The target was a bacterial protein annotated as containing the N-terminal domain of a type I restriction enzyme R protein. The binding site spanned one face of a helix and the neighbouring strands and loops, combining hydrophobic side chains with polar and charged ones.

Target sequence: MPGQALQWFKTEEQEGKTRVFDPLRRRFVALTPEEEVRQKMLYLLVEHLKVPAGLLAVEYSVKVNGLDKRADAVVFGSDGSPLMIVECKAPSVKLTEDVLEQAVRYHSALRPKYLLLSNGAVMHCFKAEGQVLRPLDHLPDYAEMIG

Starting minibinder, 79 residues: MKKLKKLPKRFQKFFEEIIEEVLEYFYDFMDEEDREELYEMLYEFYKKLKKKPKLTQEDYLVVLLKVRIHFLEKRRERQ

Co-folded model of the target and the binder:
């Protein structure tokens, strides 16, 4: 039903601070540079890549070495299998070893088909093939992710 | 490349696998200076990893991703 159209980039001012509505978490959150990257990525995943909103988890908890950590987003198949891990950083943040170590740990824990990394200025998508992560020249839509 | 050939055999094999993956993907892009840069990046990783008694799949993926991202960004800048 069209009545479930998601609202993207709705902002409000509260006590001098800008907040942005996250339609997946259904609440306003602080609009930081990193959150702006995340919201643009969530919009891309749902509206362009056609990921069903109910299969896109934001701030998903992952156990790494017995500690609870959170991946920025995870795309799931209808069977509950993880298809893609998404990691977003603020534009001023380079994709350093520390950032990549985090992404690799989440990948090792969940074993998704895809890894998507972005700092807003650049975006890198990789497909897992055996023991390697092969770069893609395109972003897979949901149909490709499940095929 | 000369520095990588002097490393312990476990690092030579580890980096050879990464070099093969990177060169295969970037075959038409990388010139000799890019290859030397790749070798220098791997040597810097060696300095960080040399104390580890065992190299893991996670170590492999981190090094591979860092190198691939670096050269993907260079390719975009040249386009």
């Amino acid at each position: 039903m069209p009545g479930q159209a998601l609202q993207w980039f709705k902002t409000e001012e509260q006590e001098g601070k800008t907040r942005v509505f996250d339609p997946l978490r259904r609440r306003f959150v602080a609009l930081t540079p990193e959150e702006e990257v995340r919201q643009k990525m969530l919009y891309l995943l749902v509206e362009h890549l056609k990921v069903p909103a109910g299969l896109l988890a934001v701030e998903y908890s992952v156990k790494v070495n017995g500690l609870d950590k959170r991946a920025d987003a995870v795309v799931f198949g209808s069977d509950g299998s993880p298809l893609m891990i998404v990691e977003c950083k603020a534009p001023s943040v380079k994709l350093t070893e520390d950032v990549l170590e985090q992404a690799v740990r989440y990948h090792s824990a969940l074993r998704p088909k895809y890894l998507l990394l972005s700092n807003g200025a650049v975006m890198h998508c990789f497909k897992a093939e055996g023991q390697v992560l092969r770069p893609l020249d395109h972003l897979p839509d949901y149909a490709e992710m499940i095929g | 490349m000369k520095k990588l050939k002097k490393l312990p055999k476990r690092f030579q094999k580890f980096f050879e696998e990464i070099i093969e993956e990177v060169l295969e993907y970037f075959y038409d892009f990388m010139d000799e200076e890019d290859r030397e840069e790749l070798y220098e990046m791997l040597y810097e990783f060696y300095k960080k990893l040399k104390k580890k008694p065992k190299l893991t799949q996670e170590d492999y993926l981190v090094v591979l991703l860092k190198v691939r991202i670096h050269f993907l960004e260079k390719r975009r800048e040249r386009q």

The binder laid its helix 4 across target L100, V104, H124, F126, V132 and L133. Its helix 2 met the target around V132 and P135, and its helix 3 reached target E97. All structures and effects on binding were computed rather than measured, and may be mistaken. Each variant was made from the best design up to that point, called the reference, and compared with it. Below, target residues are labelled as such, and all others belong to the binder.

## Variant 1: Y60F, K66Y

Swapping Y60F and K66Y in helix 4 was predicted to improve binding. F60 lay against target V132 as the tyrosine had. Y66 kept the lysine's contact with target L100 and also reached target T96. A broad ring may cover this patch better than a flexible, charged chain, although the swaps were not tested separately. This variant became the reference.

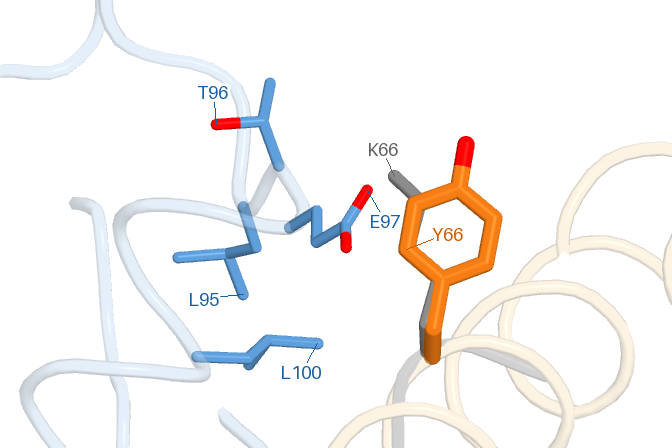
K66Y is shown near target T96, E97 and L100, with the old side chain gray, the new one orange and target residues blue. These views use one predicted model apiece and draw its polar contacts as dashes; the text goes by what most predictions agree on, which may be fewer bonds.

## Variant 2: L61F, L72I

With L61F and L72I in helix 4, predicted affinity was lower. F61 retained target V104, V132 and L133 and added target Q131, while I72 matched the leucine's contacts with target H124 and P135. However, F60 and L64 both lost target V132, suggesting that the larger ring may have displaced its neighbours. Neither swap was kept.

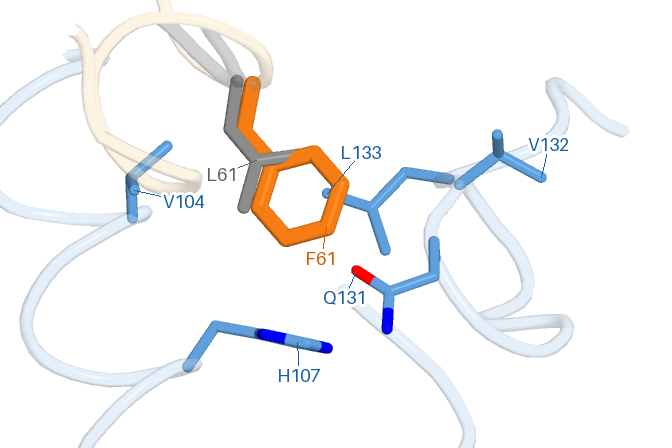
L61F is shown with target V104, Q131, V132 and L133.

## Variant 3: L65I, I69R

The variant carrying L65I and I69R was far inferior by the score and could not be placed reliably on the target. In the reference, L65 met target F126 and L133, and I69 met target L100, H124 and F126. Arginine would bring a charge into this largely hydrophobic centre, and the branching of isoleucine might also fit poorly at 65. The reference was unchanged.

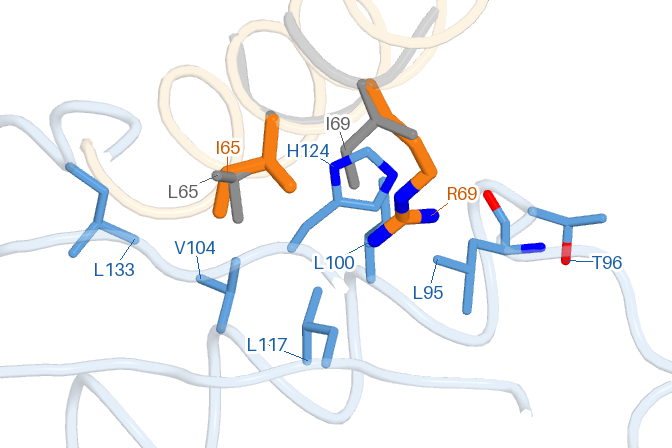
L65I and I69R are overlaid on the reference pose near target L100, H124 and L133.

## Variant 4: Y25H, F29Q, L72T

Together, Y25H, F29Q and L72T gave what was expected to be a stronger binder. H25, in helix 2, stayed against target P135 but lacked the tyrosine's hydrogen bond to target D137. T72 kept target H124 and lost target P135, and loop position 29 made no lasting contact before or after. The contacts did not explain the gain, though these peripheral positions evidently accepted more polar residues. All three swaps entered the reference.

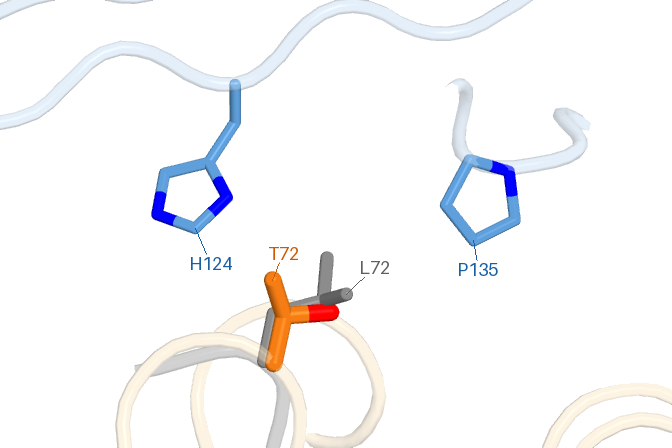
L72T is shown beside target H124 and P135.

## Variant 5: E73R

The single swap E73R was predicted to impair binding severely, and the model gave no dependable arrangement of the complex. E73, late in helix 4, had rested against target H124 and hydrogen-bonded to it. A carboxylate can accept a hydrogen bond from histidine, whereas the longer, positive arginine acts as a donor and probably could not take over that role. E73 was retained.

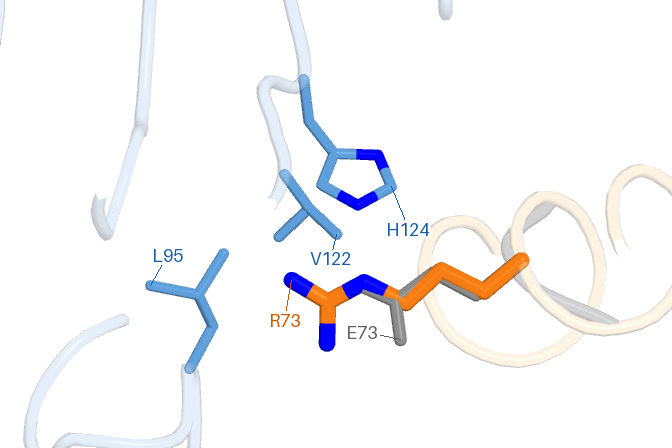
E73R is overlaid on the reference pose near target V122 and H124.

## Variant 6: F45V

Predicted affinity fell with F45V in helix 3. The phenylalanine had lain against target E97, which the valine only grazed. V62 gained a contact with that glutamate, apparently without making up the loss. Valine was probably too short to reach across from helix 3, and the swap was discarded.

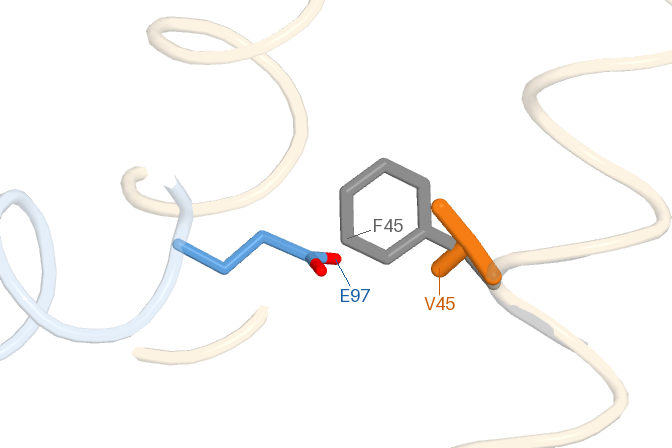
F45V is shown with target E97.

## Variant 7: E58D, L64K, E73Q

Combining E58D, L64K and E73Q in helix 4 was expected to give a much weaker binder, whose position on the target was uncertain. In the reference, E58 touched target V104, L64 touched target V132, and E73 hydrogen-bonded to target H124. A lysine beside the valine or the loss of charge beside the histidine could have been costly, as could the shorter acid at 58, but their effects could not be separated. None was carried forward.

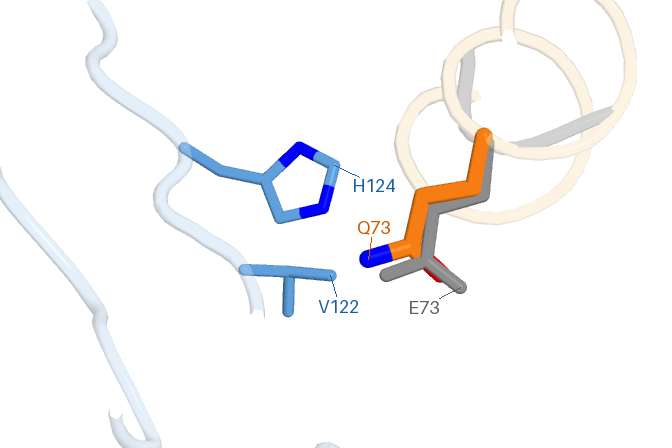
E73Q is overlaid on the reference pose near target V122 and H124.

## Variant 8: E21D, K48M

E21D and K48M produced a variant that was far inferior by the score, with no trustworthy binding mode. E21, in helix 2, had touched target V132, and K48, in helix 3, had formed a salt bridge with target E97. Neutral methionine cannot form that bridge, and aspartate has less reach than glutamate, so either swap may have contributed. The reference stood.

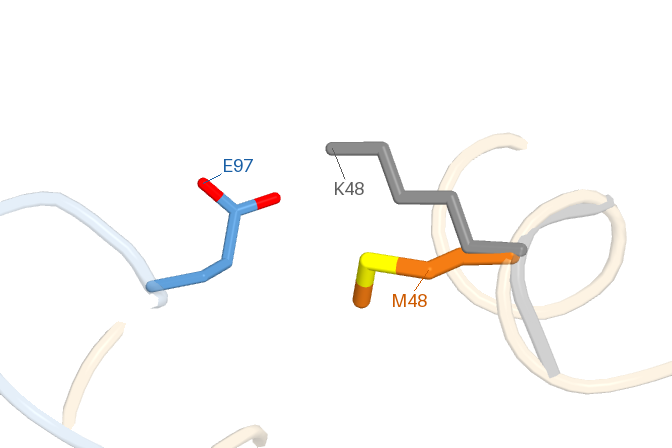
K48M is overlaid on the reference pose beside target E97.

## Variant 9: E58D, L61V, L64D

The swaps E58D, L61V and L64D were predicted to impair binding greatly. D58 still touched target V104 and formed a hydrogen bond to target S108. V61 kept target V104 and L133 but lost target V132, as did D64, which only brushed target L133. R68 also lost its hydrogen bond to the backbone of target L133. Reduced hydrophobic cover on that strand seemed the likeliest cause, and the variant was dropped.

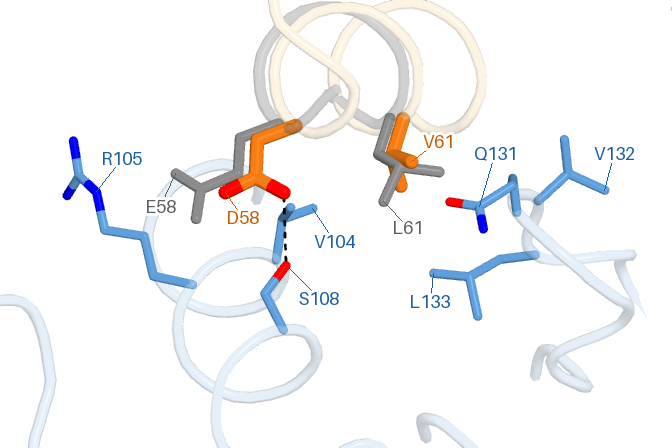
L61V and E58D are shown with target V104, S108, V132 and L133.

## Variant 10: E73Y

With E73Y alone, predicted affinity was far lower, and the binder's placement became unreliable. The swap put a bulky, neutral ring where glutamate had hydrogen-bonded to target H124. Arginine, tyrosine and, alongside other swaps, glutamine had now all fared badly here, consistent with a preference for an acid beside this histidine. The glutamate stayed.

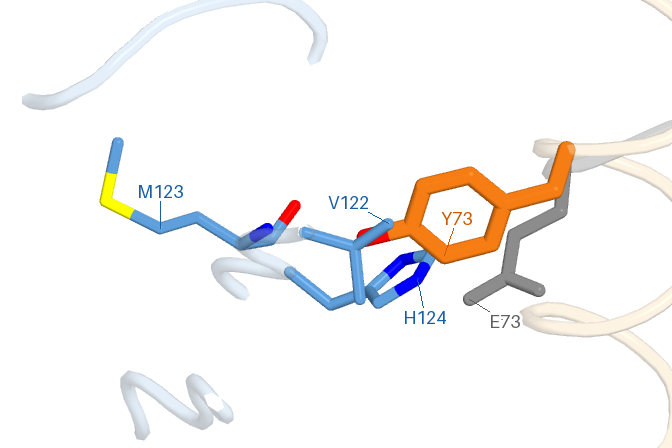
E73Y is overlaid on the reference pose near target V122, M123 and H124.

## Variant 11: V62R

V62R was expected to make a far weaker binder, and no convincing complex emerged. V62, in helix 4, had fitted against the target helix at L100, E101 and V104. Although the nearby target E101 could in principle pair with arginine, the space probably suited only a compact, nonpolar side chain. The swap was not adopted.

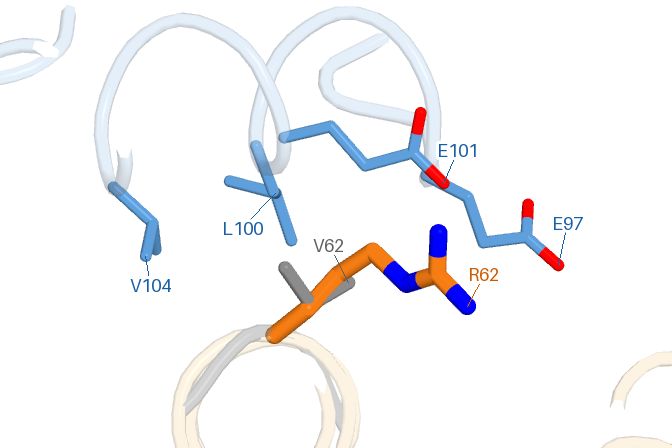
V62R is overlaid on the reference pose among target E97, L100, E101 and V104.

## Variant 12: Y66D

The Y66D variant was far inferior by the score and lacked a well-defined position on the target. In the reference, the tyrosine covered target T96, E97 and L100. Aspartate offers little surface for the leucine and would put a negative charge near target E97, both plausible penalties that the original lysine had also avoided. Y66 was kept.

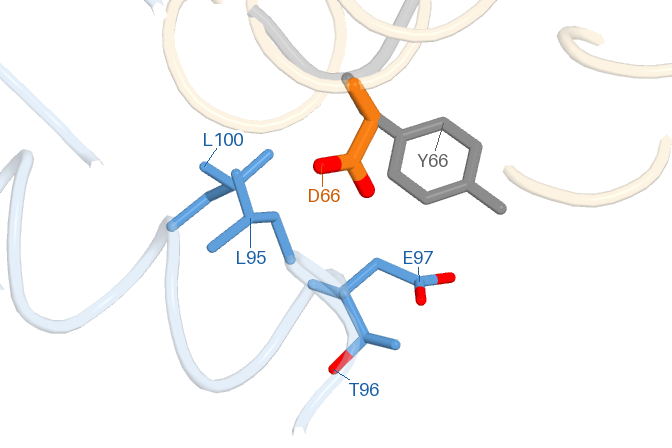
Y66D is overlaid on the reference pose near target T96, E97 and L100.

## Variant 13: R68Q

R68Q, in helix 4, was predicted to improve binding greatly. Like the arginine, Q68 hydrogen-bonded to the backbone of target L133 and lay against target P135. The new contact came elsewhere, between E21 and target R134. Glutamine may have preserved the backbone bond while removing a positive charge near that target arginine, easing the approach of E21. This variant became the reference.

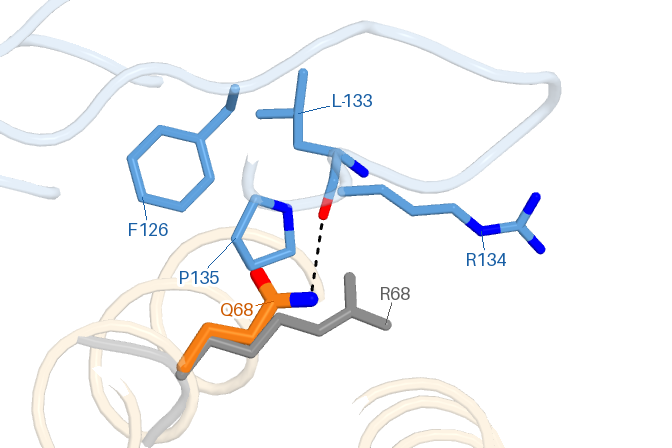
R68Q is shown with target F126, L133, R134 and P135.

## Variant 14: E58S, L65F, I69Q

Predicted affinity dropped sharply with E58S, L65F and I69Q, and the model could not settle on a bound arrangement. E58 had touched target V104 and hydrogen-bonded to target S108, while L65 and I69 had flanked target F126. A bulkier residue at 65 and a polar one at 69 could each disturb this centre, and serine might fall short at 58. All three swaps were discarded.

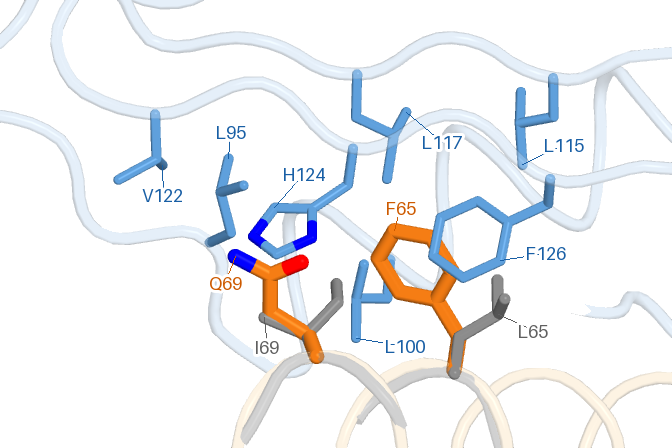
L65F and I69Q are overlaid on the reference pose near target L100, H124 and F126.

## Variant 15: Q68F, I69Q

The pair Q68F and I69Q was expected to yield a much weaker binder, again with an unreliable placement. A phenylalanine side chain cannot donate the hydrogen bond that Q68 made to the backbone of target L133. Glutamine at 69 would set a polar amide against target L100 and F126. Every polar replacement of I69 had accompanied a large predicted loss, though always with other swaps. The reference did not change.

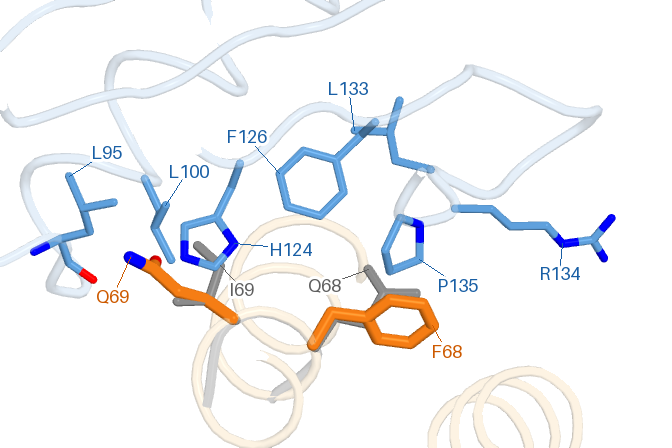
Q68F and I69Q are overlaid on the reference pose near target L100, F126, L133 and P135.

## Variant 16: F45L, L61F, L65M

F45L, L61F and L65M together were far inferior by the score. L45 still touched target E97, which V62 now met as well. F61 again added target Q131, and M65 extended to target L100 and L115. However, E21 lost target R134, E58 no longer lay against target S108, and F60 lost target V132, as in variant 2. Larger or longer side chains in the centre may have shifted the binder at the expense of its edges. None of the swaps was kept.

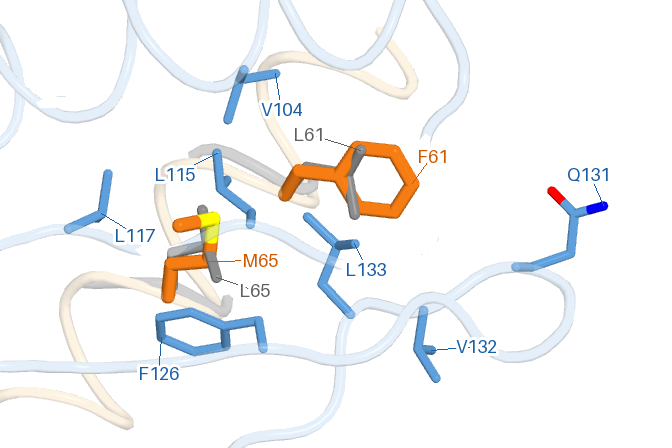
L65M and L61F are shown with target V104, L115, F126, V132 and L133.

## Variant 17: K48R, L61K, R76M

The swaps K48R, L61K and R76M were predicted to impair binding. R48 preserved the salt bridge with target E97, but K61 kept only target V104, losing target V132 and L133. M76 lacked the arginine's hydrogen bond to the backbone of target M123. Q57 and Q68 also lost their backbone bonds to target Q131 and L133, and E58 no longer rested on target S108. A charge at 61 may have loosened the fit along the strand, although it was not tested alone. The variant was not retained.

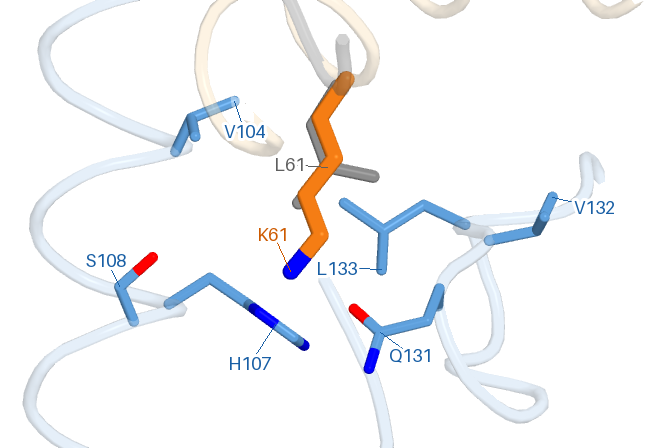
L61K is shown with target V104, S108, V132 and L133.

## The final design

Variant 13 was the best design overall and was expected to be a far stronger binder than the start. It carried Y25H, F29Q, Y60F, K66Y, R68Q and L72T. Its interface was modelled with confidence and included a salt bridge between E21 and target R134.

Final sequence: MKKLKKLPKRFQKFFEEIIEEVLEHFYDQMDEEDREELYEMLYEFYKKLKKKPKLTQEDFLVVLLYVQIHFTEKRRERQ

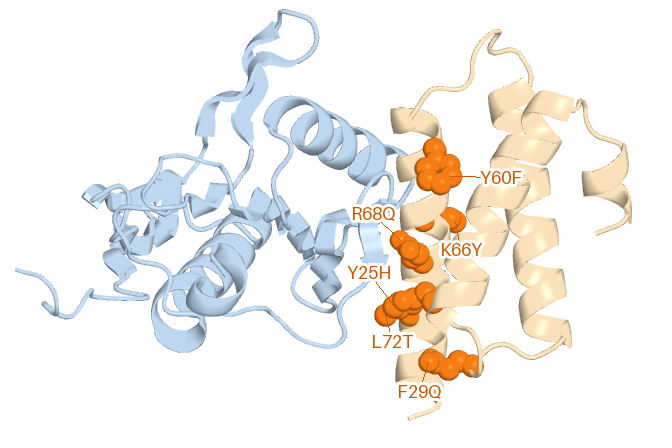
The whole final complex is shown with the target pale blue, the binder pale orange and the side chains that differ from the start as orange spheres.

## What the predictions favored

The predictions favored a helix 4 with a closely fitted aliphatic face: L61 and L64 against target V132, V62 against the target helix, and L65 and I69 around target F126. Aromatic rings suited the margins, with Y66 over target T96 and L100, F60 by target V132, and F45 against target E97.

Around this centre, they favored an acid at 73 for target H124 and a neutral hydrogen-bond donor at 68 for the backbone of target L133. The best design also paired K48 with target E97, E21 with target R134 and R75 with target D137, and it bonded Q57 and R76 to the target backbone, though none of these was tested alone.

Single swaps argued against arginine at 62 or 68, aspartate at 66, valine at 45, and arginine or tyrosine at 73. Combined swaps suggested, less certainly, avoiding polar or charged residues at 61, 64 and 69, and departing from leucine's size or shape at 61 and 65, even where a replacement reached more of the target.